The target is a DUF3077 domain-containing protein from Pseudomonas. Its binding site is largely helical, bordered by loops, and mixes aliphatic and aromatic side chains with polar and charged ones. The binder is an 85-residue minibinder that meets this site through its first and fourth helices. All structures and outcomes here are computed, and no experiment supports them.

Target sequence: MSAQQNLPSLTTTGVASFGRCAAVSSCLFRVNPDIPATDALAQASVLMDCINRLTLIGGADADNGAPVWAAHYLGEQVKAIIDDVAVGLRGSRGEME

Starting binder sequence: SEALKAFFKQPASLFADALYEIHKKAGGKNPEKVEEAVKAFKENPTEENLEALKEVLEESLESEDILLIKQIVPIFEDWINAFNQ

The two are predicted to dock like this:
Amino acid sequence: MSAQQNLPSLTTTGVASFGRCAAVSSCLFRVNPDIPATDALAQASVLMDCINRLTLIGGADADNGAPVWAAHYLGEQVKAIIDDVAVGLRGSRGEME
Amino acid sequence: SEALKAFFKQPASLFADALYEIHKKAGGKNPEKVEEAVKAFKENPTEENLEALKEVLEESLESEDILLIKQIVPIFEDWINAFNQ
Repeated sequence: MSAQQNLPSLTTTGVASFGRCAAVSSCLFRVNPDIPATDALAQASVLMDCINRLTLIGGADADNGAPVWAAHYLGEQVKAIIDDVAVGLRGSRGEME
Repeated sequence: SEALKAFFKQPASLFADALYEIHKKAGGKNPEKVEEAVKAFKENPTEENLEALKEVLEESLESEDILLIKQIVPIFEDWINAFNQ
């Protein structure tokens, strides 16, 4: 794609990271670069569905925190994907200065 | 490396408990077999033991819950692999 970048042609930048690990003072994961943004956002949508199902399971039993914690970790990934796509959108408009 | 492995043990136990709770809420089959696979993964959180737990869950659940398992287990595997490097 050598033409004007828009959402259908945009790819992830690989800037966003997640999985903060205090032991090494860094994140364990990074968004892979060069993934079509539409595919990355479709994955974020799938992960949000998983999060919604996990929080429903956890909310039905106040003594059960594990599904809610699993949803939290998936949520870190969703946020990173969205942030990475947003960075790419700003960069493609030439406004990052 | 040892600090990274110690950090992972608590998240692995949370992953195991989340998978077990999915089975319990679904009223899934083979509860003793599922419990054994959960215990094995908690004691030794390897990719192999997570895959074994996934297989038992897939035998023991209905299609909607199997889809959830298939979607979240690869993410847990990524965390395990990151901690084992």

Every mutation is in the binder, and each variant is built from, and compared with, the best design so far.

## Variant 1: position 79

With phenylalanine in place of Trp79, the predicted advantage goes to the starting design. The tryptophan, on helix 4, rests against the target's Gly19, Phe29 and Tyr73, whereas the variant finds no reliable binding position. Phenylalanine is smaller and has no polar group, and either difference could matter.

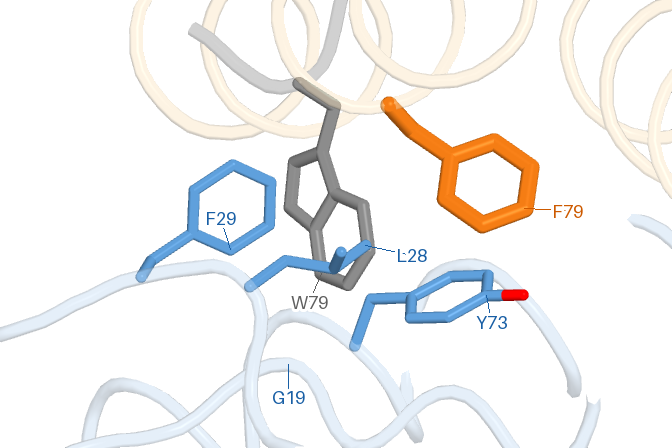
Phenylalanine in place of Trp79 near the target's Gly19, Leu28, Phe29 and Tyr73, with the old side chain gray, the new one orange and target residues blue. In every panel, a dashed line is a polar contact in that particular model; the text goes by what most predictions agree on, which may be fewer bonds.

## Variant 2: positions 17, 18 and 25

With alanine in place of Asp17, lysine in place of Ala18 and valine in place of Lys25, the modelled complex weakens. On helix 1, Asp17 grazes the target's Ala66, Ala18 sits against it, and Lys25 lies on the target's Ile57. The variant cannot be placed with confidence. A long, charged lysine may not fit where alanine does, although no mutation is isolated.

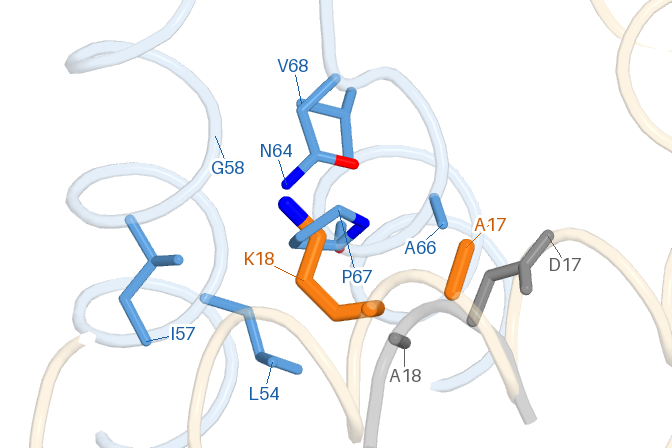
Lysine in place of Ala18 and alanine in place of Asp17, overlaid on the earlier pose near the target's Leu54, Ala66 and Pro67.

## Variant 3: position 21

Serine in place of Glu21 brings a predicted gain in affinity. The glutamate, on helix 1, hydrogen-bonds to the target's Asn64 and touches Pro67, but also lies close to the target's negatively charged Asp61. Serine keeps the hydrogen bond and the proline contact without the charge, so relief of repulsion is the likely benefit. Ser21 is carried forward.

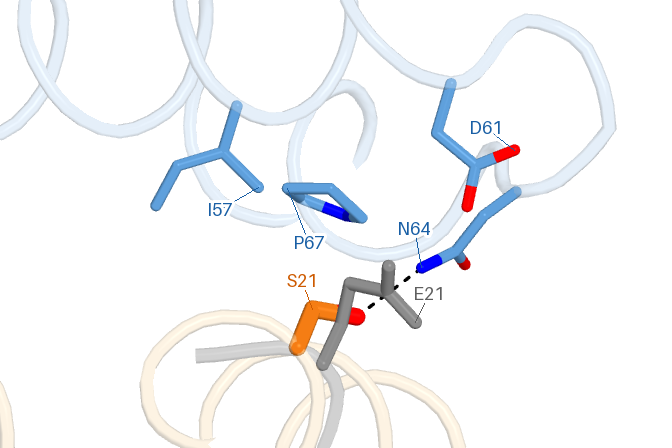
Serine in place of Glu21 beside the target's Asp61, Asn64 and Pro67.

## Variant 4: positions 22, 76 and 82

After glutamate is put in place of Ile22, tyrosine in place of Phe76 and phenylalanine in place of Ala82, the binder is expected to show a large loss in affinity. Ile22 originally meets the target's Leu54 and Ile57, Phe76 its Ala70, and Ala82 its Phe29. No dependable pose remains. Burying a carboxylate against aliphatic side chains is a plausible cost, but the two enlarged residues may contribute.

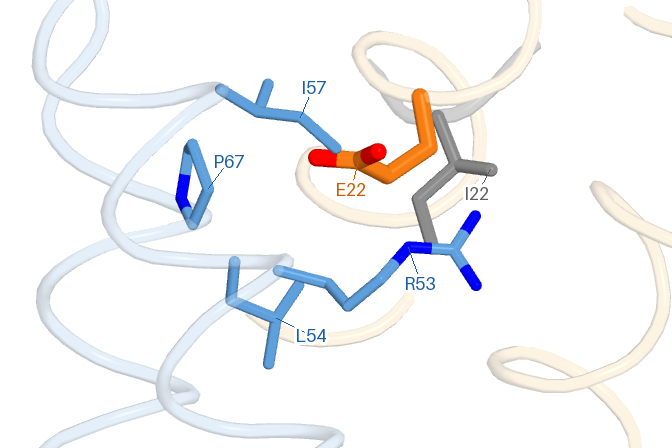
Glutamate in place of Ile22, overlaid on the earlier pose near the target's Arg53, Leu54 and Ile57.

## Variant 5: position 22

With threonine in place of Ile22, the predicted interaction loses much of its strength. The isoleucine's contacts with the target's Leu54 and Ile57 give way to an uncertain pose. Threonine is also branched, but shorter and polar, which suggests that this patch needs a substantial hydrophobic side chain.

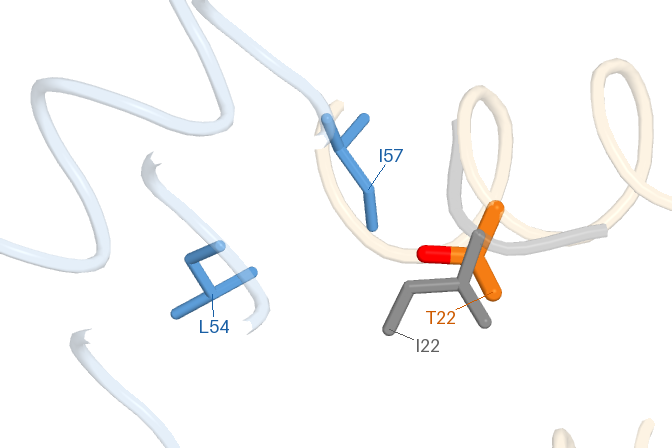
Threonine in place of Ile22 with the target's Leu54 and Ile57.

## Variant 6: positions 14, 75 and 79

Histidine in place of Leu14, leucine in place of Ile75 and tyrosine in place of Trp79 are together predicted to enhance affinity. Leu14 touches the target's Ala66 and Trp69, while histidine retains Trp69 and both contacts and hydrogen-bonds to Tyr73. Position 75 keeps the target's Leu74 and exchanges Leu47 for Tyr73. Tyr79 holds the target's Leu28 and Phe29, giving up Gly19 and Tyr73.

The binder's Pro11 and Asp78 also reach the target's Tyr73 and Phe29, respectively, while Ile22 leaves the target's Ile57. The rearrangement around the target's tyrosine may explain the gain, but no single mutation can be credited. All three are carried forward.

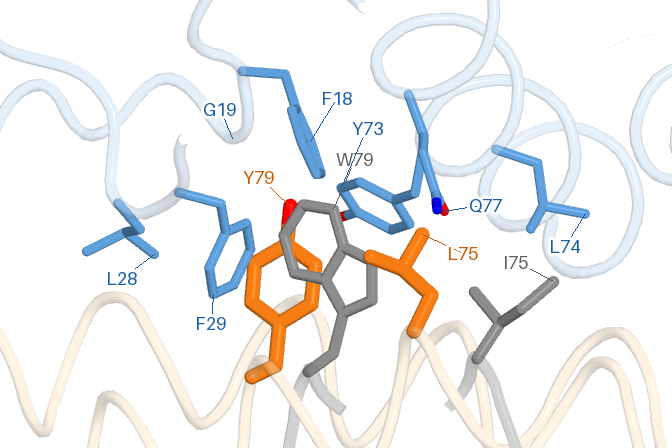
Tyrosine in place of Trp79 and leucine in place of Ile75 near the target's Leu28, Phe29, Tyr73 and Leu74.

## Variant 7: positions 21, 68 and 72

With glycine in place of Ser21, isoleucine in place of Leu68 and glutamate in place of Ile72, the predictions strongly favor the best design so far. There, Ser21 bonds to the target's Asn64, Leu68 covers its Cys50 and Arg53, and Ile72 meets its Leu54. The variant has no trustworthy placement. Losing a hydroxyl and charging a hydrophobic contact could both be costly.

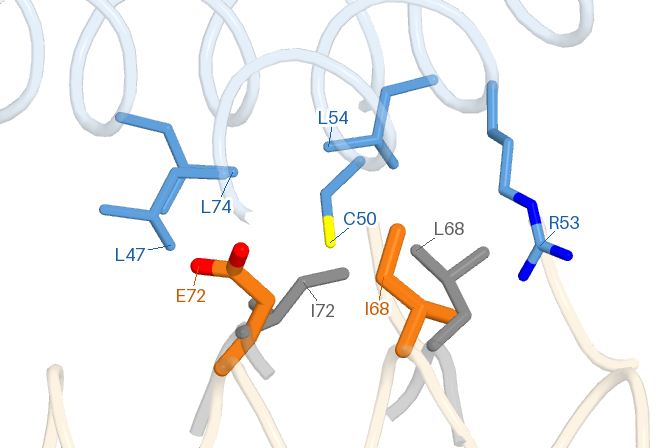
Isoleucine in place of Leu68 and glutamate in place of Ile72, overlaid on the earlier pose near the target's Cys50, Arg53 and Leu54.

## Variant 8: positions 14, 18 and 75

Owing to leucine in place of His14, glutamate in place of Ala18 and tryptophan in place of Leu75, the computed complex weakens greatly. Its pose is unresolved. Leucine cannot make histidine's hydrogen bond to the target's Tyr73, glutamate brings charge beside its Ala66, and tryptophan adds bulk against its Tyr73 and Leu74. Any of these might be responsible.

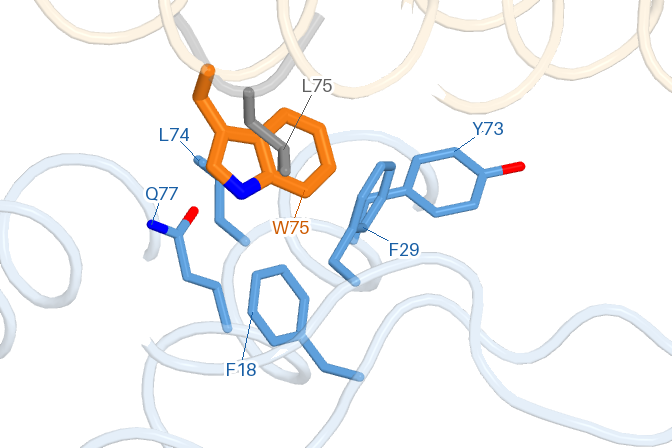
Tryptophan in place of Leu75, overlaid on the earlier pose near the target's Phe29, Tyr73 and Leu74.

## Variant 9: positions 17 and 79

Glutamate in place of Asp17 with phenylalanine in place of Tyr79 gives a large predicted loss of affinity. Glu17 reaches the target's Ala66 more fully, but Phe79 has no stable contact where tyrosine meets the target's Leu28 and Phe29. The binder's Leu75 also leaves the target's Tyr73. Together with variant 1, this hints that position 79 prefers a ring bearing a polar group, although no hydrogen bond is seen there.

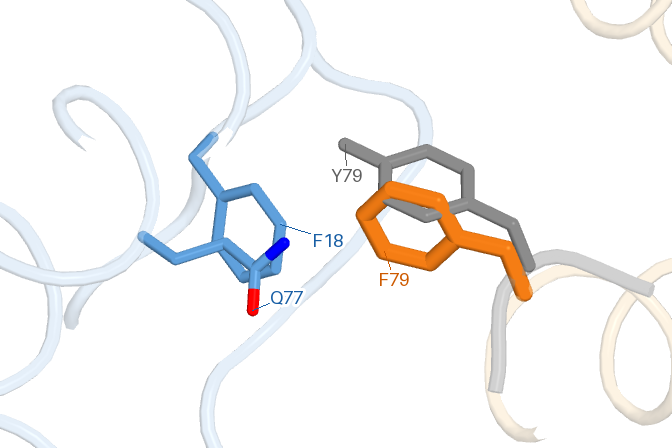
Phenylalanine in place of Tyr79, with the old binder overlaid on the new pose, near the target's Phe18 and Gln77.

## Variant 10: positions 25 and 68

With asparagine in place of Lys25 and isoleucine in place of Leu68, the binder is expected to lose affinity. Asn25 settles on the target's Ile57, which the lysine now only brushes. Ile68 keeps the target's Arg53 but loses Cys50, so leucine's shape may suit this surface better, though the two effects are not separated.

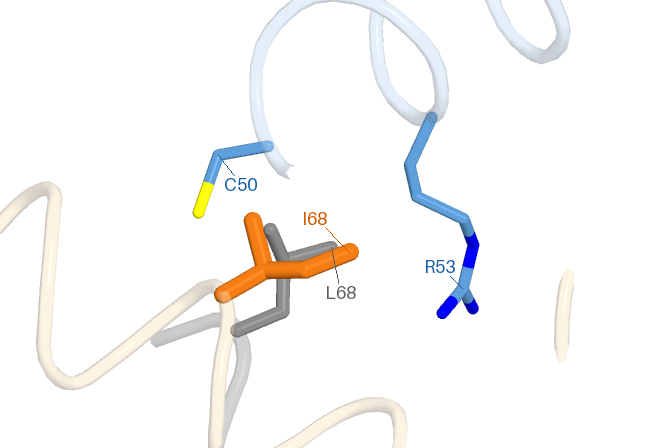
Isoleucine in place of Leu68 with the target's Cys50 and Arg53.

## Variant 11: positions 64, 71 and 75

With glycine in place of Glu64, histidine in place of Gln71 and phenylalanine in place of Leu75, the modelled interaction loses strength. His71 preserves contact with the target's Val46 and Cys50, and Phe75 adds the target's Gln77 to Tyr73 and Leu74. Glycine, however, loses Glu64's salt bridge, backbone hydrogen bond and packing with the target's Arg53. That loss, perhaps with greater backbone flexibility, may outweigh the added contact.

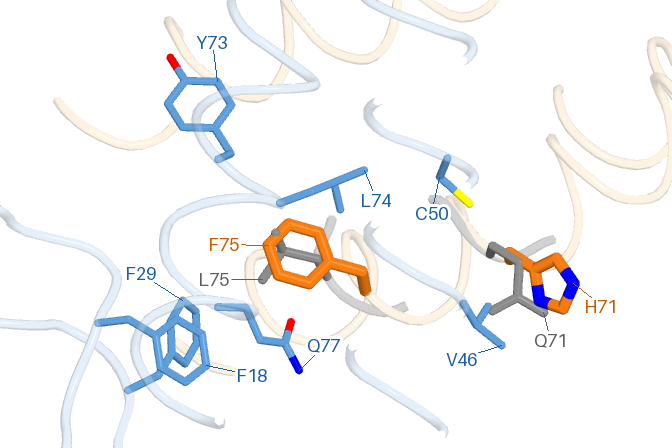
Phenylalanine in place of Leu75 and histidine in place of Gln71 near the target's Val46, Cys50, Tyr73, Leu74 and Gln77.

## Variant 12: position 17

Histidine in place of Asp17 is predicted to reduce affinity sharply. Both side chains merely skim the target's Ala66, so local contacts do not explain the result. Further away, the binder's Ile22 loses the target's Leu54 and Tyr79 loses its Leu28, suggesting a shift in how the binder sits.

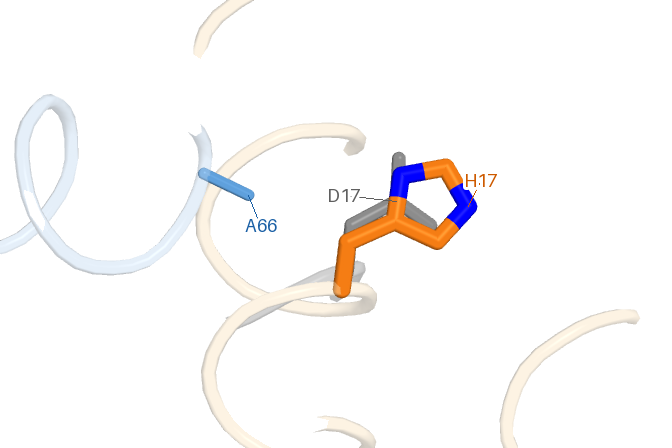
Histidine in place of Asp17 beside the target's Ala66.

## Variant 13: positions 15, 64 and 78

With tyrosine in place of Phe15, aspartate in place of Glu64 and tyrosine in place of Asp78, the best design so far has a large predicted advantage. Tyr15 adds the target's Leu74 to Ala70 and Tyr73, and Tyr78 adds its Phe18 and Gln77 to Phe29, while Asp64 scarcely reaches its Arg53. The binder's Ile22, Leu75 and Tyr79 lose the target's Leu54, Tyr73 and Leu28, respectively. The larger side chains may gain their contacts by displacing established ones.

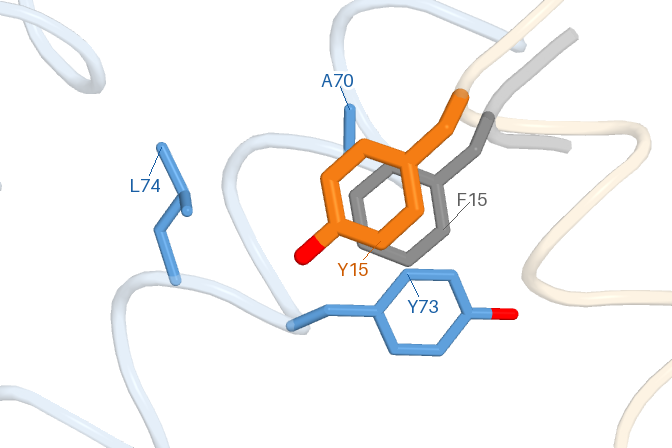
Tyrosine in place of Phe15 with the target's Ala70, Tyr73 and Leu74.

## Variant 14: positions 11 and 76

With alanine in place of Pro11 and methionine in place of Phe76, the modelled complex strengthens greatly. Contacts do not account for this: position 11 touches the target's Tyr73 before and after, and neither residue at 76 holds a lasting target contact. Alanine may regularize helix 1, or flexible methionine may improve the binder's internal packing. Both mutations are carried forward.

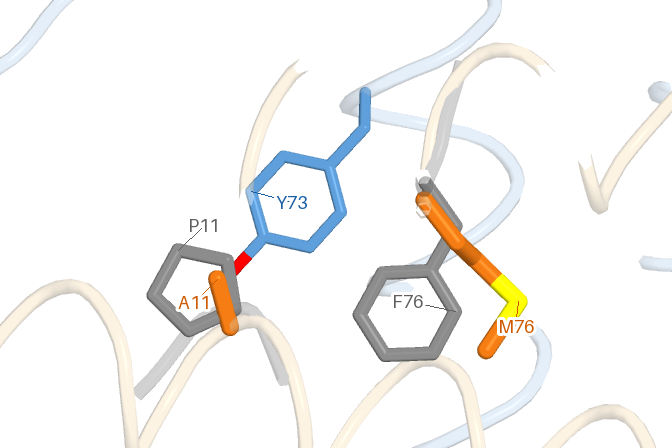
Alanine in place of Pro11 and methionine in place of Phe76, with the target's Tyr73.

## Variant 15: position 64

Aspartate in place of Glu64 leaves predicted affinity about level. Both form a backbone hydrogen bond with the target's Arg53, which presumably makes side-chain length unimportant in this design. Glu64 is retained.

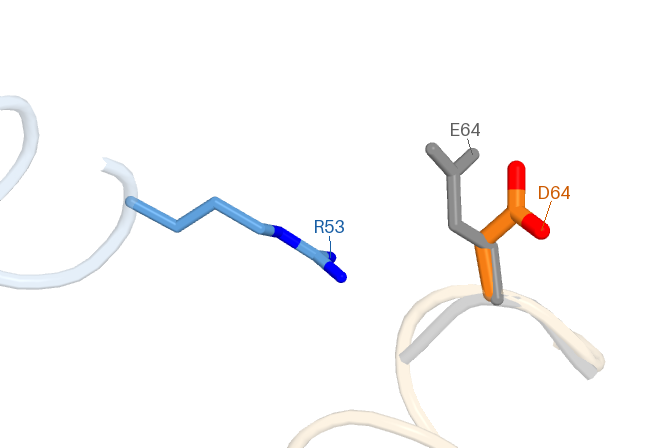
Aspartate in place of Glu64 beside the target's Arg53.

## Variant 16: positions 15 and 78

With tyrosine in place of Phe15 and tryptophan in place of Asp78, a large loss in affinity is expected. Tyr15 spreads from the target's Tyr73 onto Ala70 and Leu74, and Trp78 trades the target's Phe29 for Phe18 and Gln77. The binder's Ala18, Leu75 and Tyr79 lose the target's Ala66, Tyr73 and Leu28, respectively. As in variant 13, added bulk seems to unseat the binder, but the two positions again change together.

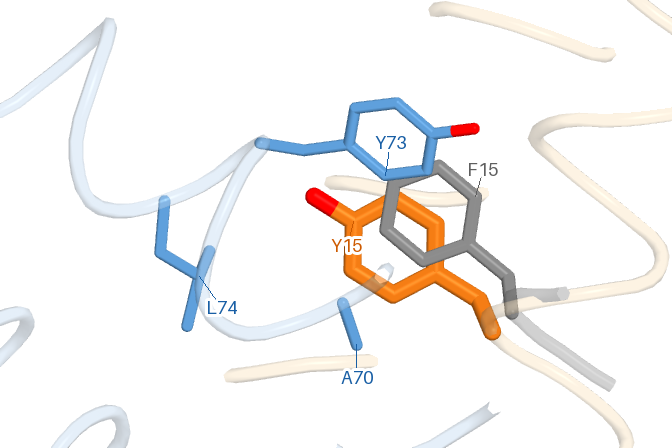
Tyrosine in place of Phe15 among the target's Ala70, Tyr73 and Leu74.

## Variant 17: positions 15, 18 and 21

With leucine in place of Phe15, valine in place of Ala18 and glutamate in place of Ser21, the predicted interaction becomes much weaker. No convincing pose emerges. The mutations remove a ring from the target's Tyr73, enlarge the residue facing its Ala66, and restore the charge that lay near its Asp61. Only the last has separate evidence against it, from variant 3.

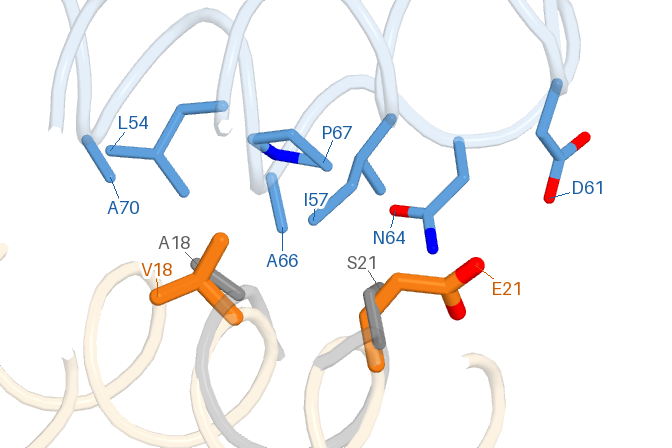
Valine in place of Ala18 and glutamate in place of Ser21, overlaid on the earlier pose near the target's Asp61, Asn64, Ala66 and Pro67.

## Variant 18: position 22

Threonine in place of Ile22, now in the newer design, is predicted to reduce affinity greatly. Threonine contacts the target's Ile57 instead of Leu54. The binder's Leu4, Phe7 and Phe8 move onto the target's Leu28, while Ala18, Leu75 and Tyr79 each lose a partner. With variant 5, this suggests that isoleucine helps to position the whole binder.

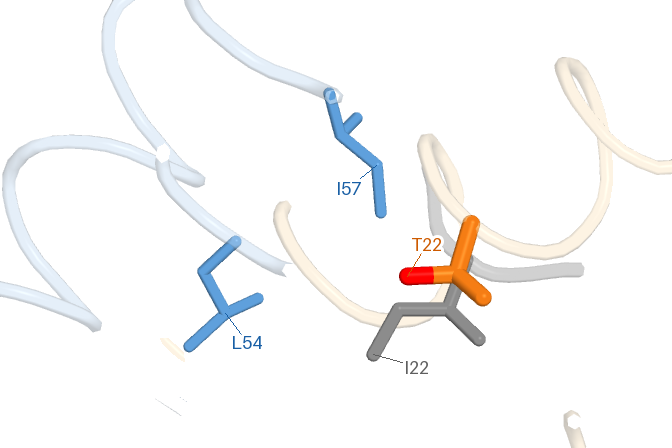
Threonine in place of Ile22 near the target's Leu54 and Ile57.

## Variant 19: positions 7 and 15

With histidine in place of Phe7 and leucine in place of Phe15, the predictions heavily favor the best design so far. His7 still touches the target's Cys21, and Leu15 meets its Ala70 as well as Tyr73. On helix 4, however, Leu75, Tyr79 and Ala82 lose the target's Leu74, Leu28 and Phe29, respectively. One or both phenylalanines may help to hold the helices in register.

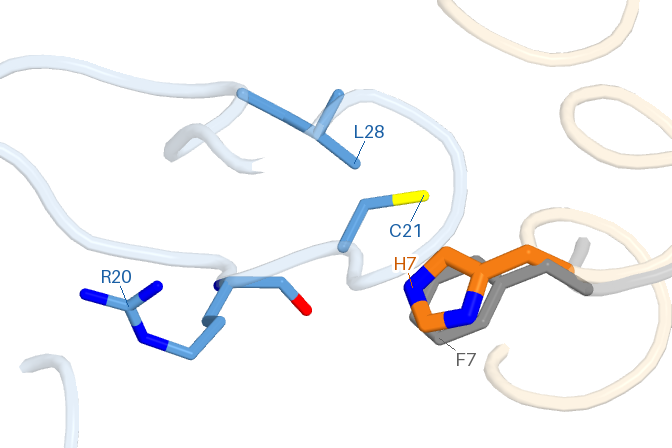
Histidine in place of Phe7 near the target's Arg20, Cys21 and Leu28.

## The resulting design

The best design overall is variant 14, which carries the new residues Ala11, His14, Ser21, Leu75, Met76 and Tyr79. Its interface is modelled with confidence, and it is predicted to bind far better than the starting design.

Final binder sequence: SEALKAFFKQAASHFADALYSIHKKAGGKNPEKVEEAVKAFKENPTEENLEALKEVLEESLESEDILLIKQIVPLMEDYINAFNQ

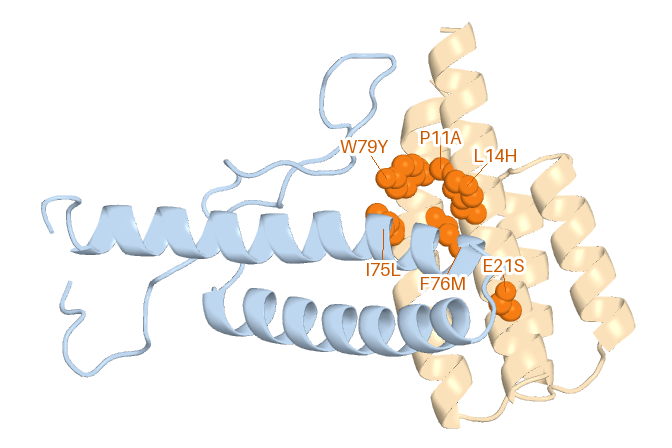
The final complex, with the target pale blue, the binder pale orange and side chains that differ from the start as orange spheres.

## What the target asks of a binder

The predictions favor a binder that surrounds the target's Tyr73 with Ala11, Phe15, Leu75 and a hydrogen-bonding His14. They favor a small, neutral hydrogen-bonding residue at position 21, facing the target's Asn64, and hydrophobic isoleucine at 22, against its Leu54. On helix 4, the favored design places tyrosine at 79 against the target's Leu28 and Phe29, and aliphatic residues at 68 and 72 against its Cys50 and Leu54. The binder's Asp65 forms a salt bridge with the target's Arg53, and either acidic residue serves at 64. Alanine at 11 and methionine at 76 are supported as a pair.

The clearest things to avoid are glutamate at 21, threonine at 22, histidine at 17 and phenylalanine in place of Trp79. Evidence from combined mutations also cautions against enlarging Ala18, replacing Phe15 or Tyr79, and adding aromatic bulk at 75 or 78. Across these predictions, new contacts seldom compensate for disturbing those that seat the two helices.